# Substitutions in a minibinder against a Lacticaseibacillus alpha/beta hydrolase

The target is an alpha/beta hydrolase from Lacticaseibacillus.

Target sequence: MAQQLNLYYDDIHQLALDLYAPRGAAKAGIIMIHGGGWFRGDKRKEADWAKRLNDRDFFVIAPNYRENTAGHWPAPLVDMDRLWTWIQKRDLPFNKRAIAAVGGSAGGNMAVEMAIKYGIPAVSSVAF

Starting binder sequence: MQTITERFFDEEDFEEAREEIKDNPYVDSFSSRREKDEEDGEDVIVLTYRLKDGAYDKIPIRR

Predicted complex (target, then binder):
Amino acid sequence: MAQQLNLYYDDIHQLALDLYAPRGAAKAGIIMIHGGGWFRGDKRKEADWAKRLNDRDFFVIAPNYRENTAGHWPAPLVDMDRLWTWIQKRDLPFNKRAIAAVGGSAGGNMAVEMAIKYGIPAVSSVAF
Amino acid sequence: MQTITERFFDEEDFEEAREEIKDNPYVDSFSSRREKDEEDGEDVIVLTYRLKDGAYDKIPIRR
Repeated sequence: MAQQLNLYYDDIHQLALDLYAPRGAAKAGIIMIHGGGWFRGDKRKEADWAKRLNDRDFFVIAPNYRENTAGHWPAPLVDMDRLWTWIQKRDLPFNKRAIAAVGGSAGGNMAVEMAIKYGIPAVSSVAF
Repeated sequence: MQTITERFFDEEDFEEAREEIKDNPYVDSFSSRREKDEEDGEDVIVLTYRLKDGAYDKIPIRR
């Protein structure tokens, strides 16, 4: 079991992700997208959930993305495109066809957007 | 420079990574320490290293 923290998936904006590898072979991958609140979020908030998912043999990818007030849209969506490209290019230790996006609040919105764009399952803790 | 932190819960996994980092031409410096995980008290080995500019994709993903 290993964790690789603060790997860049985009060096122009210095966007980082954390990787949480399970002890055994990963049965699937999960992109765990932090909610960000109204001004700030960070991938570090997801560490406890990532460990729980590792216990169930999921490989967890926890990215940061650019959080903007009004006027910087659509930077978070562009960042998810960059993340998706990184995922497709890197040699990840799970079947990339078995990958889902998970998030709450703003992270849940991002998970749904990824599900629509890339045809992957999403789990969202959506506020109504 | 980017600083990378890796955490290992198994000596064999750590030694494999340390050998790769030691020989990696894109790494400027590295160090390691042993600690207890705050949540469950497991022994953990922390490997920290500095990566040369533009080398963000030169570190393999651990299995």

All structures here are computer models, and every effect on binding is predicted from them rather than measured.

## The C-terminal loop and the end of the first strand

The first mutant, P60K, replaces a proline in the binder's C-terminal loop that makes a backbone hydrogen bond to target Gln4. The predicted effect is strongly negative, and the starting design remains the running best. No reliable binding mode emerges with lysine. Proline restricts the backbone, so it may hold this loop in a shape that suits the target.

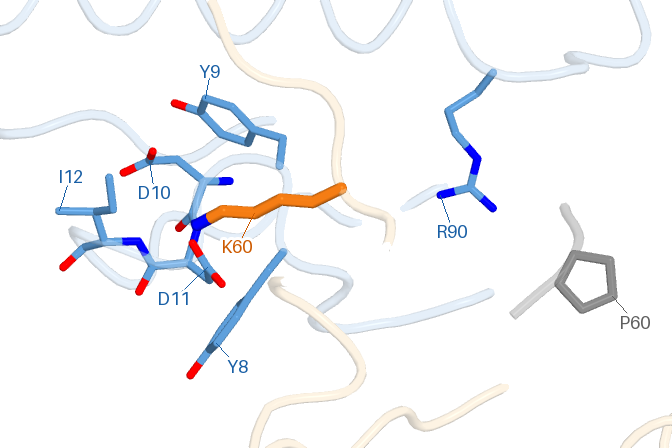
P60K laid onto the earlier design's pose, with the old side chain in gray, the new one in orange, and target residues including Tyr8, Asp11 and Arg90 in blue. Throughout, dashed lines are the polar contacts of just the one model drawn; the discussion ignores those that don't recur across predictions.

In the binder's first strand, F8L changes a phenylalanine that rests against target Ala2. This substitution is predicted to be very harmful and is dropped. The mutant cannot be placed with confidence, suggesting that leucine, though hydrophobic, cannot stand in for the broad, flat ring.

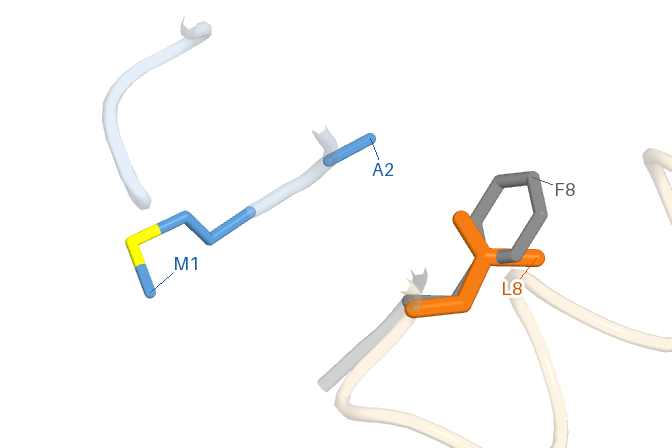
F8L overlaid on the earlier pose, beside target Met1 and Ala2.

I61Y alters a loop residue nestled among target Leu19, Phe59, Trp86, Arg90 and Leu92. Predicted binding falls sharply, so isoleucine stays. The position of the mutant on the target is uncertain; a larger ring with a polar hydroxyl probably fits this mostly hydrophobic patch poorly.

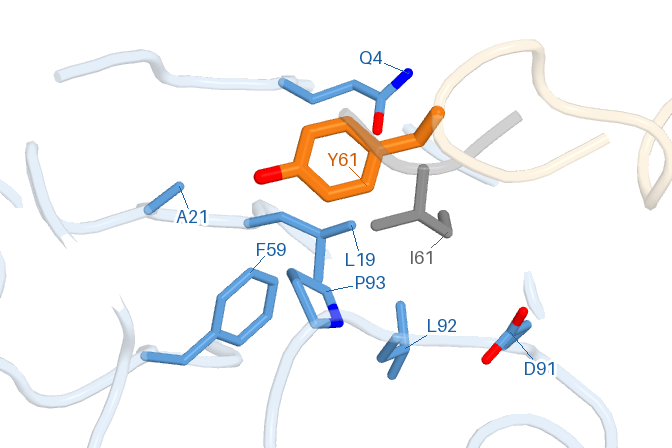
I61Y with target residues including Leu19, Phe59 and Leu92.

## The edges of the interface

Binder Glu39 lies in a loop near the like-charged target Asp48, and E39R reverses its charge. The predicted effect is neutral, and the substitution is not kept. Arg39 does lie against Asp48 and form a salt bridge with it, but such a pair may be worth little where water competes for both charges.

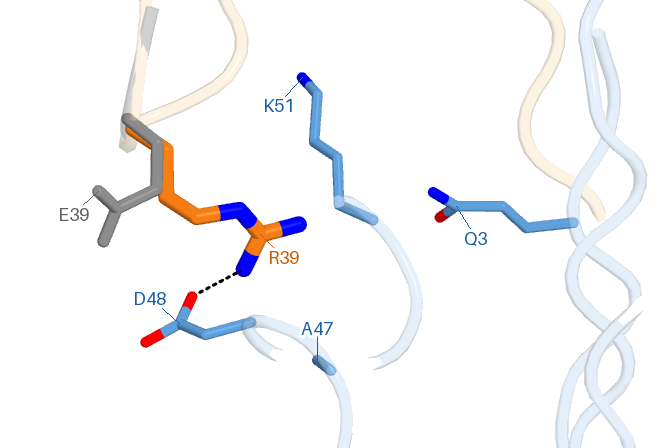
E39R near target Ala47, Asp48 and Lys51.

T3Y puts a large ring in place of a first-strand threonine that only grazes target Asn6. It is predicted to be harmless but no help, leaving the running best unchanged. Tyrosine makes the same marginal contact, so its extra surface apparently goes unused.

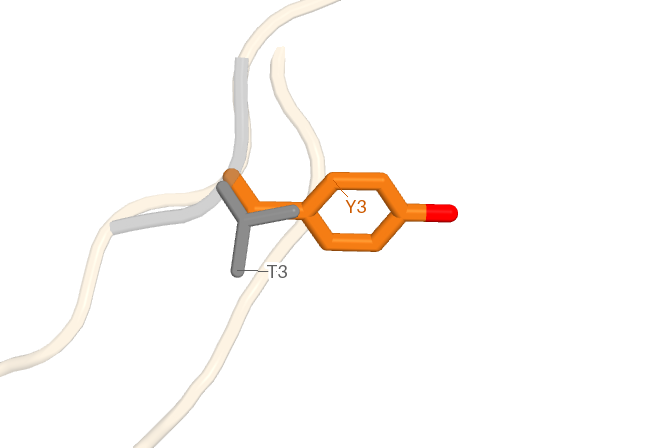
T3Y, with no target residue near enough to be drawn.

Y56S shrinks a binder loop residue that lies against target Tyr8 and Asp11. The predicted effect is positive, and this mutant becomes the running best. Ser56 still touches Tyr8 and now hydrogen-bonds to its backbone. Elsewhere, binder Gln2 trades its hydrogen bond with the target Asn6 backbone for one with Asp11, and binder Phe9 loses its backbone bond to target Met1. The small side chain may let polar groups approach more closely, outweighing these losses.

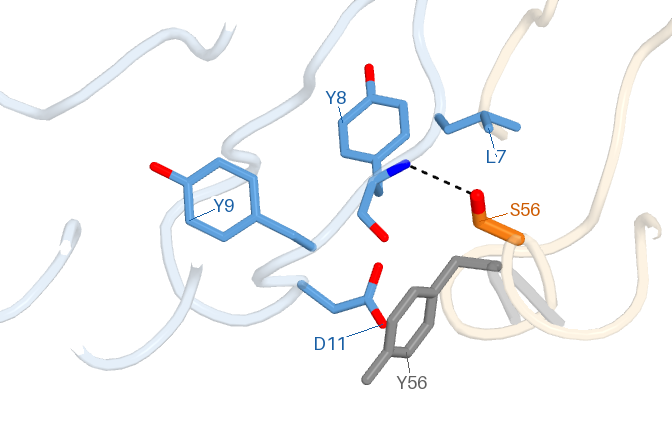
Y56S beside target Leu7, Tyr8, Tyr9 and Asp11.

## The first strand and the binder's tail

On the Ser56 background, E6D shortens a first-strand glutamate that leans on target Gln4. The substitution is predicted to be highly harmful and is discarded. No dependable complex is obtained. Aspartate keeps the charge, but its shorter reach and weaker preference for strands may both count against it.

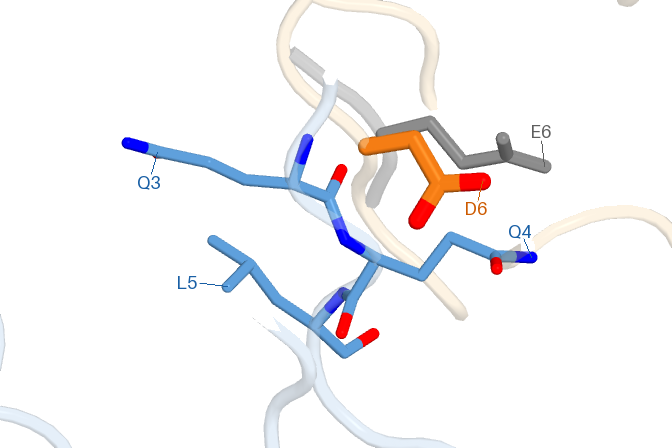
E6D superimposed on the earlier pose, with target Gln3, Gln4 and Leu5.

D57N removes the charge from a binder loop aspartate that only brushes target Arg90. Predicted binding is essentially unchanged, and Asp57 is retained. Asparagine touches Arg90 just as lightly, which suggests that the opposite charges contribute little as a pair.

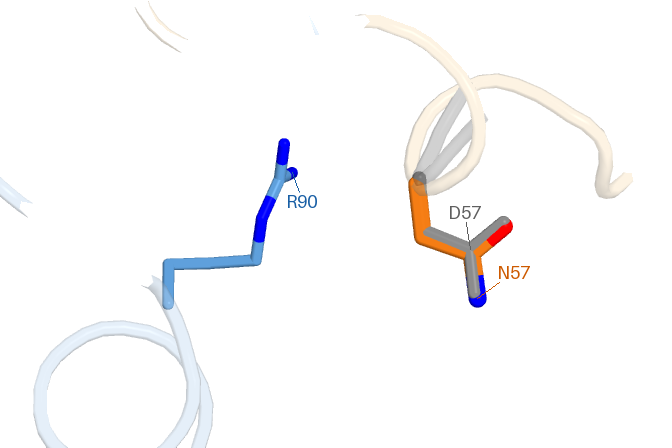
D57N next to target Arg90.

At the binder's C-terminus, R63L replaces an arginine that has only glancing contact with target Pro93. The predicted effect is strongly negative, so the running best stands. Leu63 nevertheless settles against target Ala2, Gln3, Gln4, Leu19, Ala21 and Phe59. Meanwhile, binder Phe8 loses its packing against target Ala2, binder Arg62 loses its packing against target Gln4, and binder Gln2 switches from target Asp11 back to the Asn6 backbone. The leucine may win its place by displacing more useful interactions.

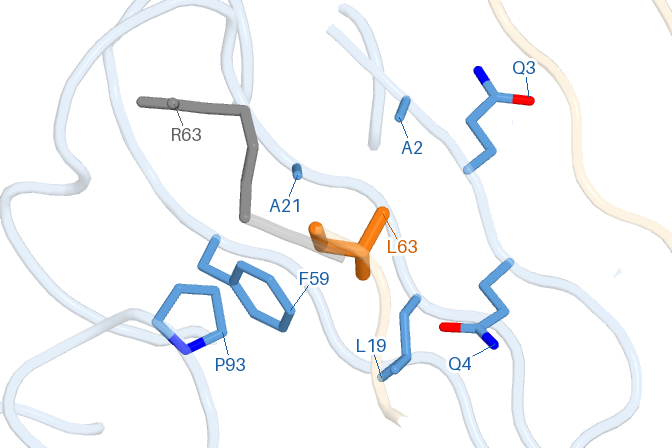
R63L among target Ala2, Gln3, Gln4, Leu19, Ala21, Phe59 and Pro93.

E6L returns to the binder glutamate lying against target Gln4 and makes it hydrophobic. A large loss of binding is predicted, and the mutant is set aside. It has no well-defined placement on the target. Since leucine sits comfortably in strands, strand preference alone is unlikely to explain the value of glutamate.

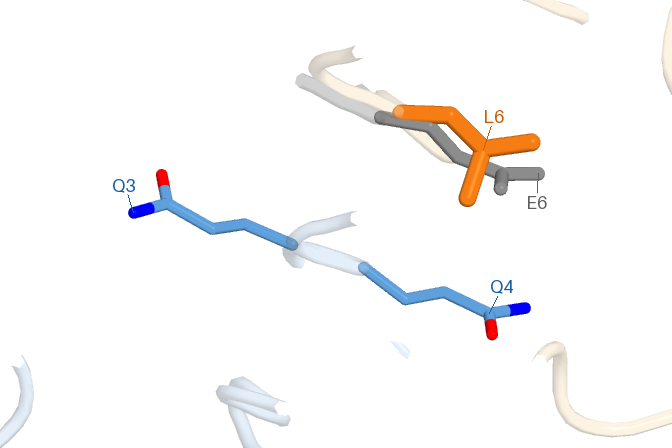
E6L with target Gln3 and Gln4.

## Along the target's N-terminal segment

Just past the binder's first strand, F9W enlarges a ring that contacts target Met1 and Gln3. The substitution is predicted to be helpful and joins Y56S in the running best. Trp9 keeps those contacts, adds target Ala2 and restores the backbone hydrogen bond with Met1. The wider indole probably covers the target's N-terminus more fully and steadies the end of the strand pairing.

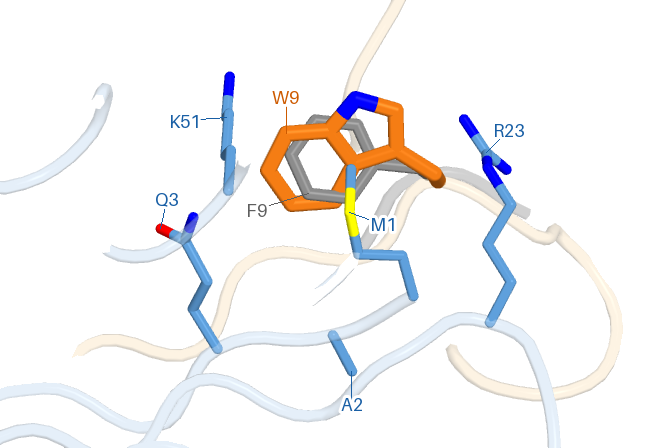
F9W with target Met1, Ala2, Gln3, Arg23 and Lys51.

R7N changes a first-strand arginine that pairs backbone to backbone with target Gln3, while also packing against it and making a further hydrogen bond to it. The predicted effect is severely negative, and arginine stays. No convincing bound arrangement is found. Asparagine is short and a poor strand former, so it may weaken both the side-chain contact and the pairing.

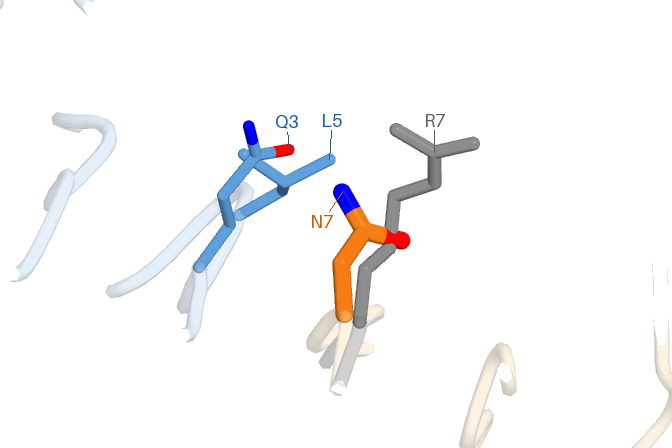
R7N laid onto the earlier pose, near target Gln3 and Leu5.

E6D is now made in the design containing Trp9, where binder Glu6 still rests on target Gln4. Once more it is predicted to be very harmful and is not adopted. The complex is again uncertain, so tryptophan apparently cannot compensate for the shorter acid.

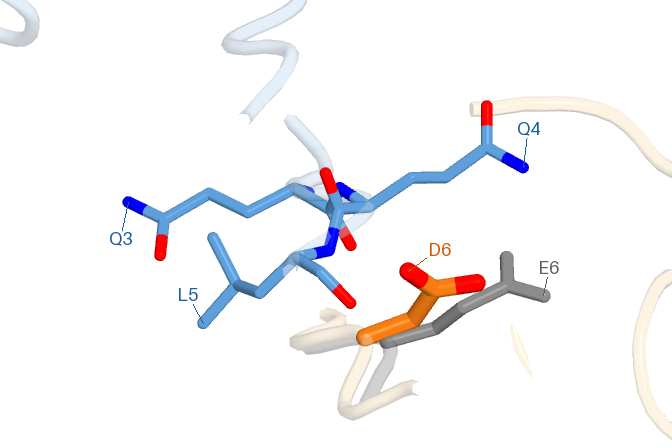
E6D overlaid on the earlier design's pose, alongside target Gln3, Gln4 and Leu5.

E6Q preserves the length of that same side chain against target Gln4 but removes its charge. Predicted binding is far weaker than for the running best, which keeps Glu6. Gln6 still contacts Gln4, and binder Arg63 gains contact with target Pro93, but packing is lost between binder Ile59 and target Leu7 and between binder Arg62 and target Gln4. Together, the substitutions at position 6 suggest that both charge and length matter, although the contacts do not explain the need for charge.

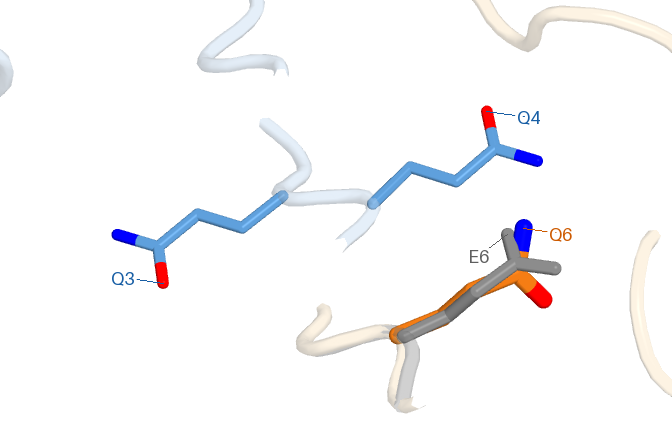
E6Q beside target Gln3 and Gln4.

I4V trims a first-strand isoleucine that sits against target Leu7. The substitution is predicted to be harmless, though it offers no gain and is not carried forward. Valine maintains the contact, probably because it is likewise hydrophobic, beta-branched and well suited to a strand.

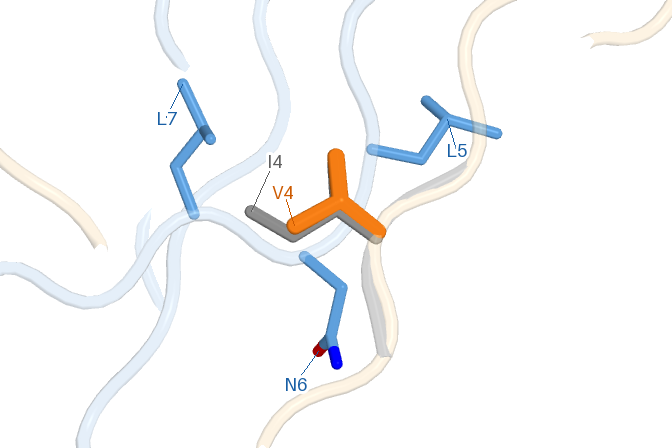
I4V opposite target Leu5, Asn6 and Leu7.

## The second strand and the binder's loops

In the running best, binder Glu39 touches the like-charged target Asp48 and forms a salt bridge with target Lys51; E39V makes it small and nonpolar. The predicted effect is negligible, and glutamate remains. Val39 touches both target residues. Losing a repulsion and an attraction together may roughly balance out, and the similar result with arginine suggests that charge here has little net influence.

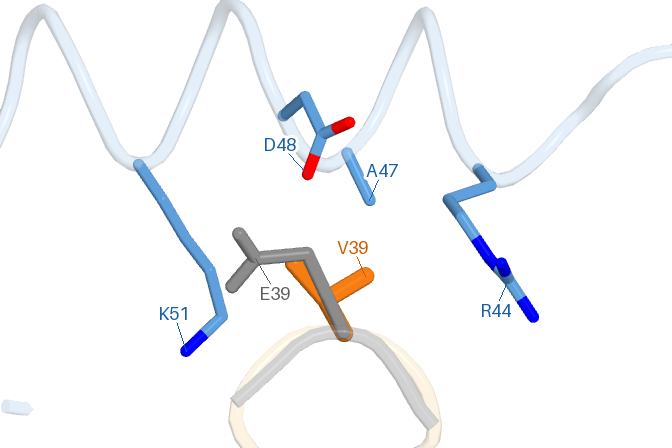
E39V with target Arg44, Ala47, Asp48 and Lys51.

S32T adds a methyl group to a serine in the binder's second strand that has no consistent contact with the target. No appreciable change in binding is predicted, so the running best is unaltered. Threonine finds no lasting partner either, presumably because the position lies outside the interface.

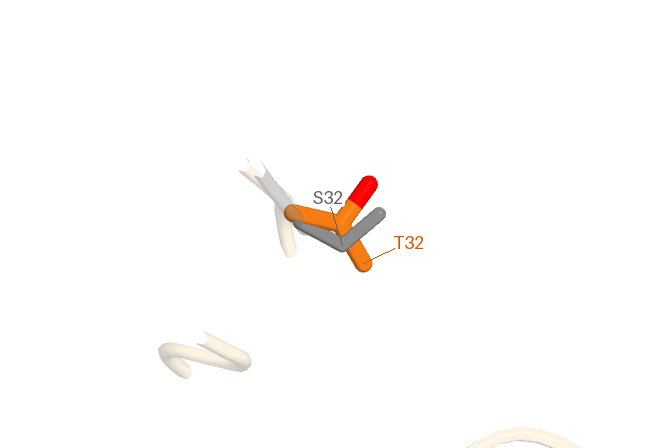
S32T, with no target residue close enough to appear.

W9K puts a flexible, charged side chain in place of the binder ring that covers target Met1, Ala2 and Gln3, at a residue whose backbone also bonds to Met1. It is predicted to be very harmful, and Trp9 is kept. The mutant yields no trustworthy binding geometry. With tryptophan ahead of phenylalanine and lysine far behind, this site appears to favor broad aromatic surface.

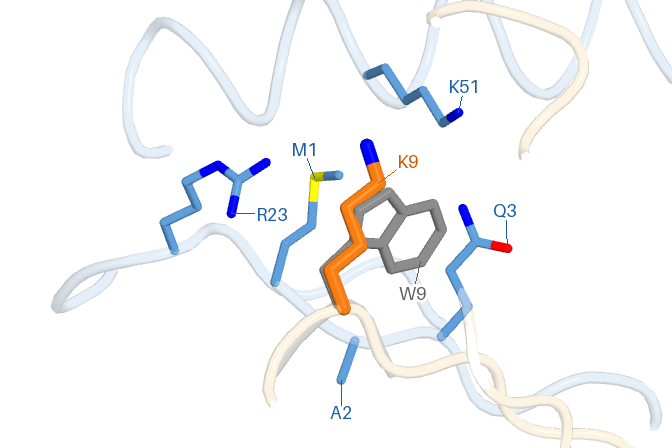
W9K superimposed on the earlier pose, with target residues including Met1, Ala2 and Gln3.

## The interface as a whole

The best design overall carries Y56S and F9W. Its interface is modelled with confidence, and its predicted binding is far better than that of the starting design.

Final binder sequence: MQTITERFWDEEDFEEAREEIKDNPYVDSFSSRREKDEEDGEDVIVLTYRLKDGASDKIPIRR

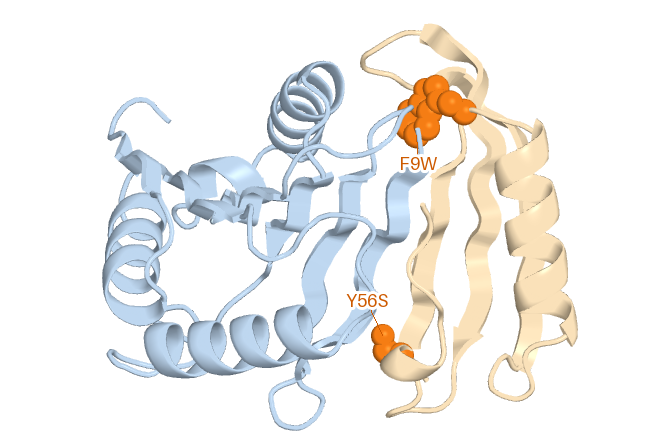
The whole final complex, with the target in pale blue, the binder in pale orange and the side chains changed by Y56S and F9W as orange spheres.

The predictions favor a binder that pairs a strand with the target's N-terminal segment, through backbone hydrogen bonds from binder Thr5, Arg7 and Trp9 to target Leu5, Gln3 and Met1, respectively. Along this stretch of the binder, they favor a branched hydrophobic residue at position 4, glutamate at 6, a long side chain such as arginine at 7, phenylalanine at 8 and a large aromatic ring at 9. In the binder's tail, they favor a small hydrogen-bonding serine at 56, proline at 60 and an aliphatic isoleucine at 61 against target Leu19, Trp86, Arg90 and Leu92.

Acidic binder residues also form salt bridges with target Lys51 and Arg23, but of these only Glu39 is varied, and like positions 3, 32 and 57 it tolerates the substitutions tried without predicted gain. The changes to avoid, on these predictions, are shortening or neutralizing Glu6, putting asparagine at 7, removing the rings at 8 or 9, replacing Pro60 with lysine, crowding position 61 with tyrosine, and placing leucine at 63, where new contacts come at the expense of existing ones.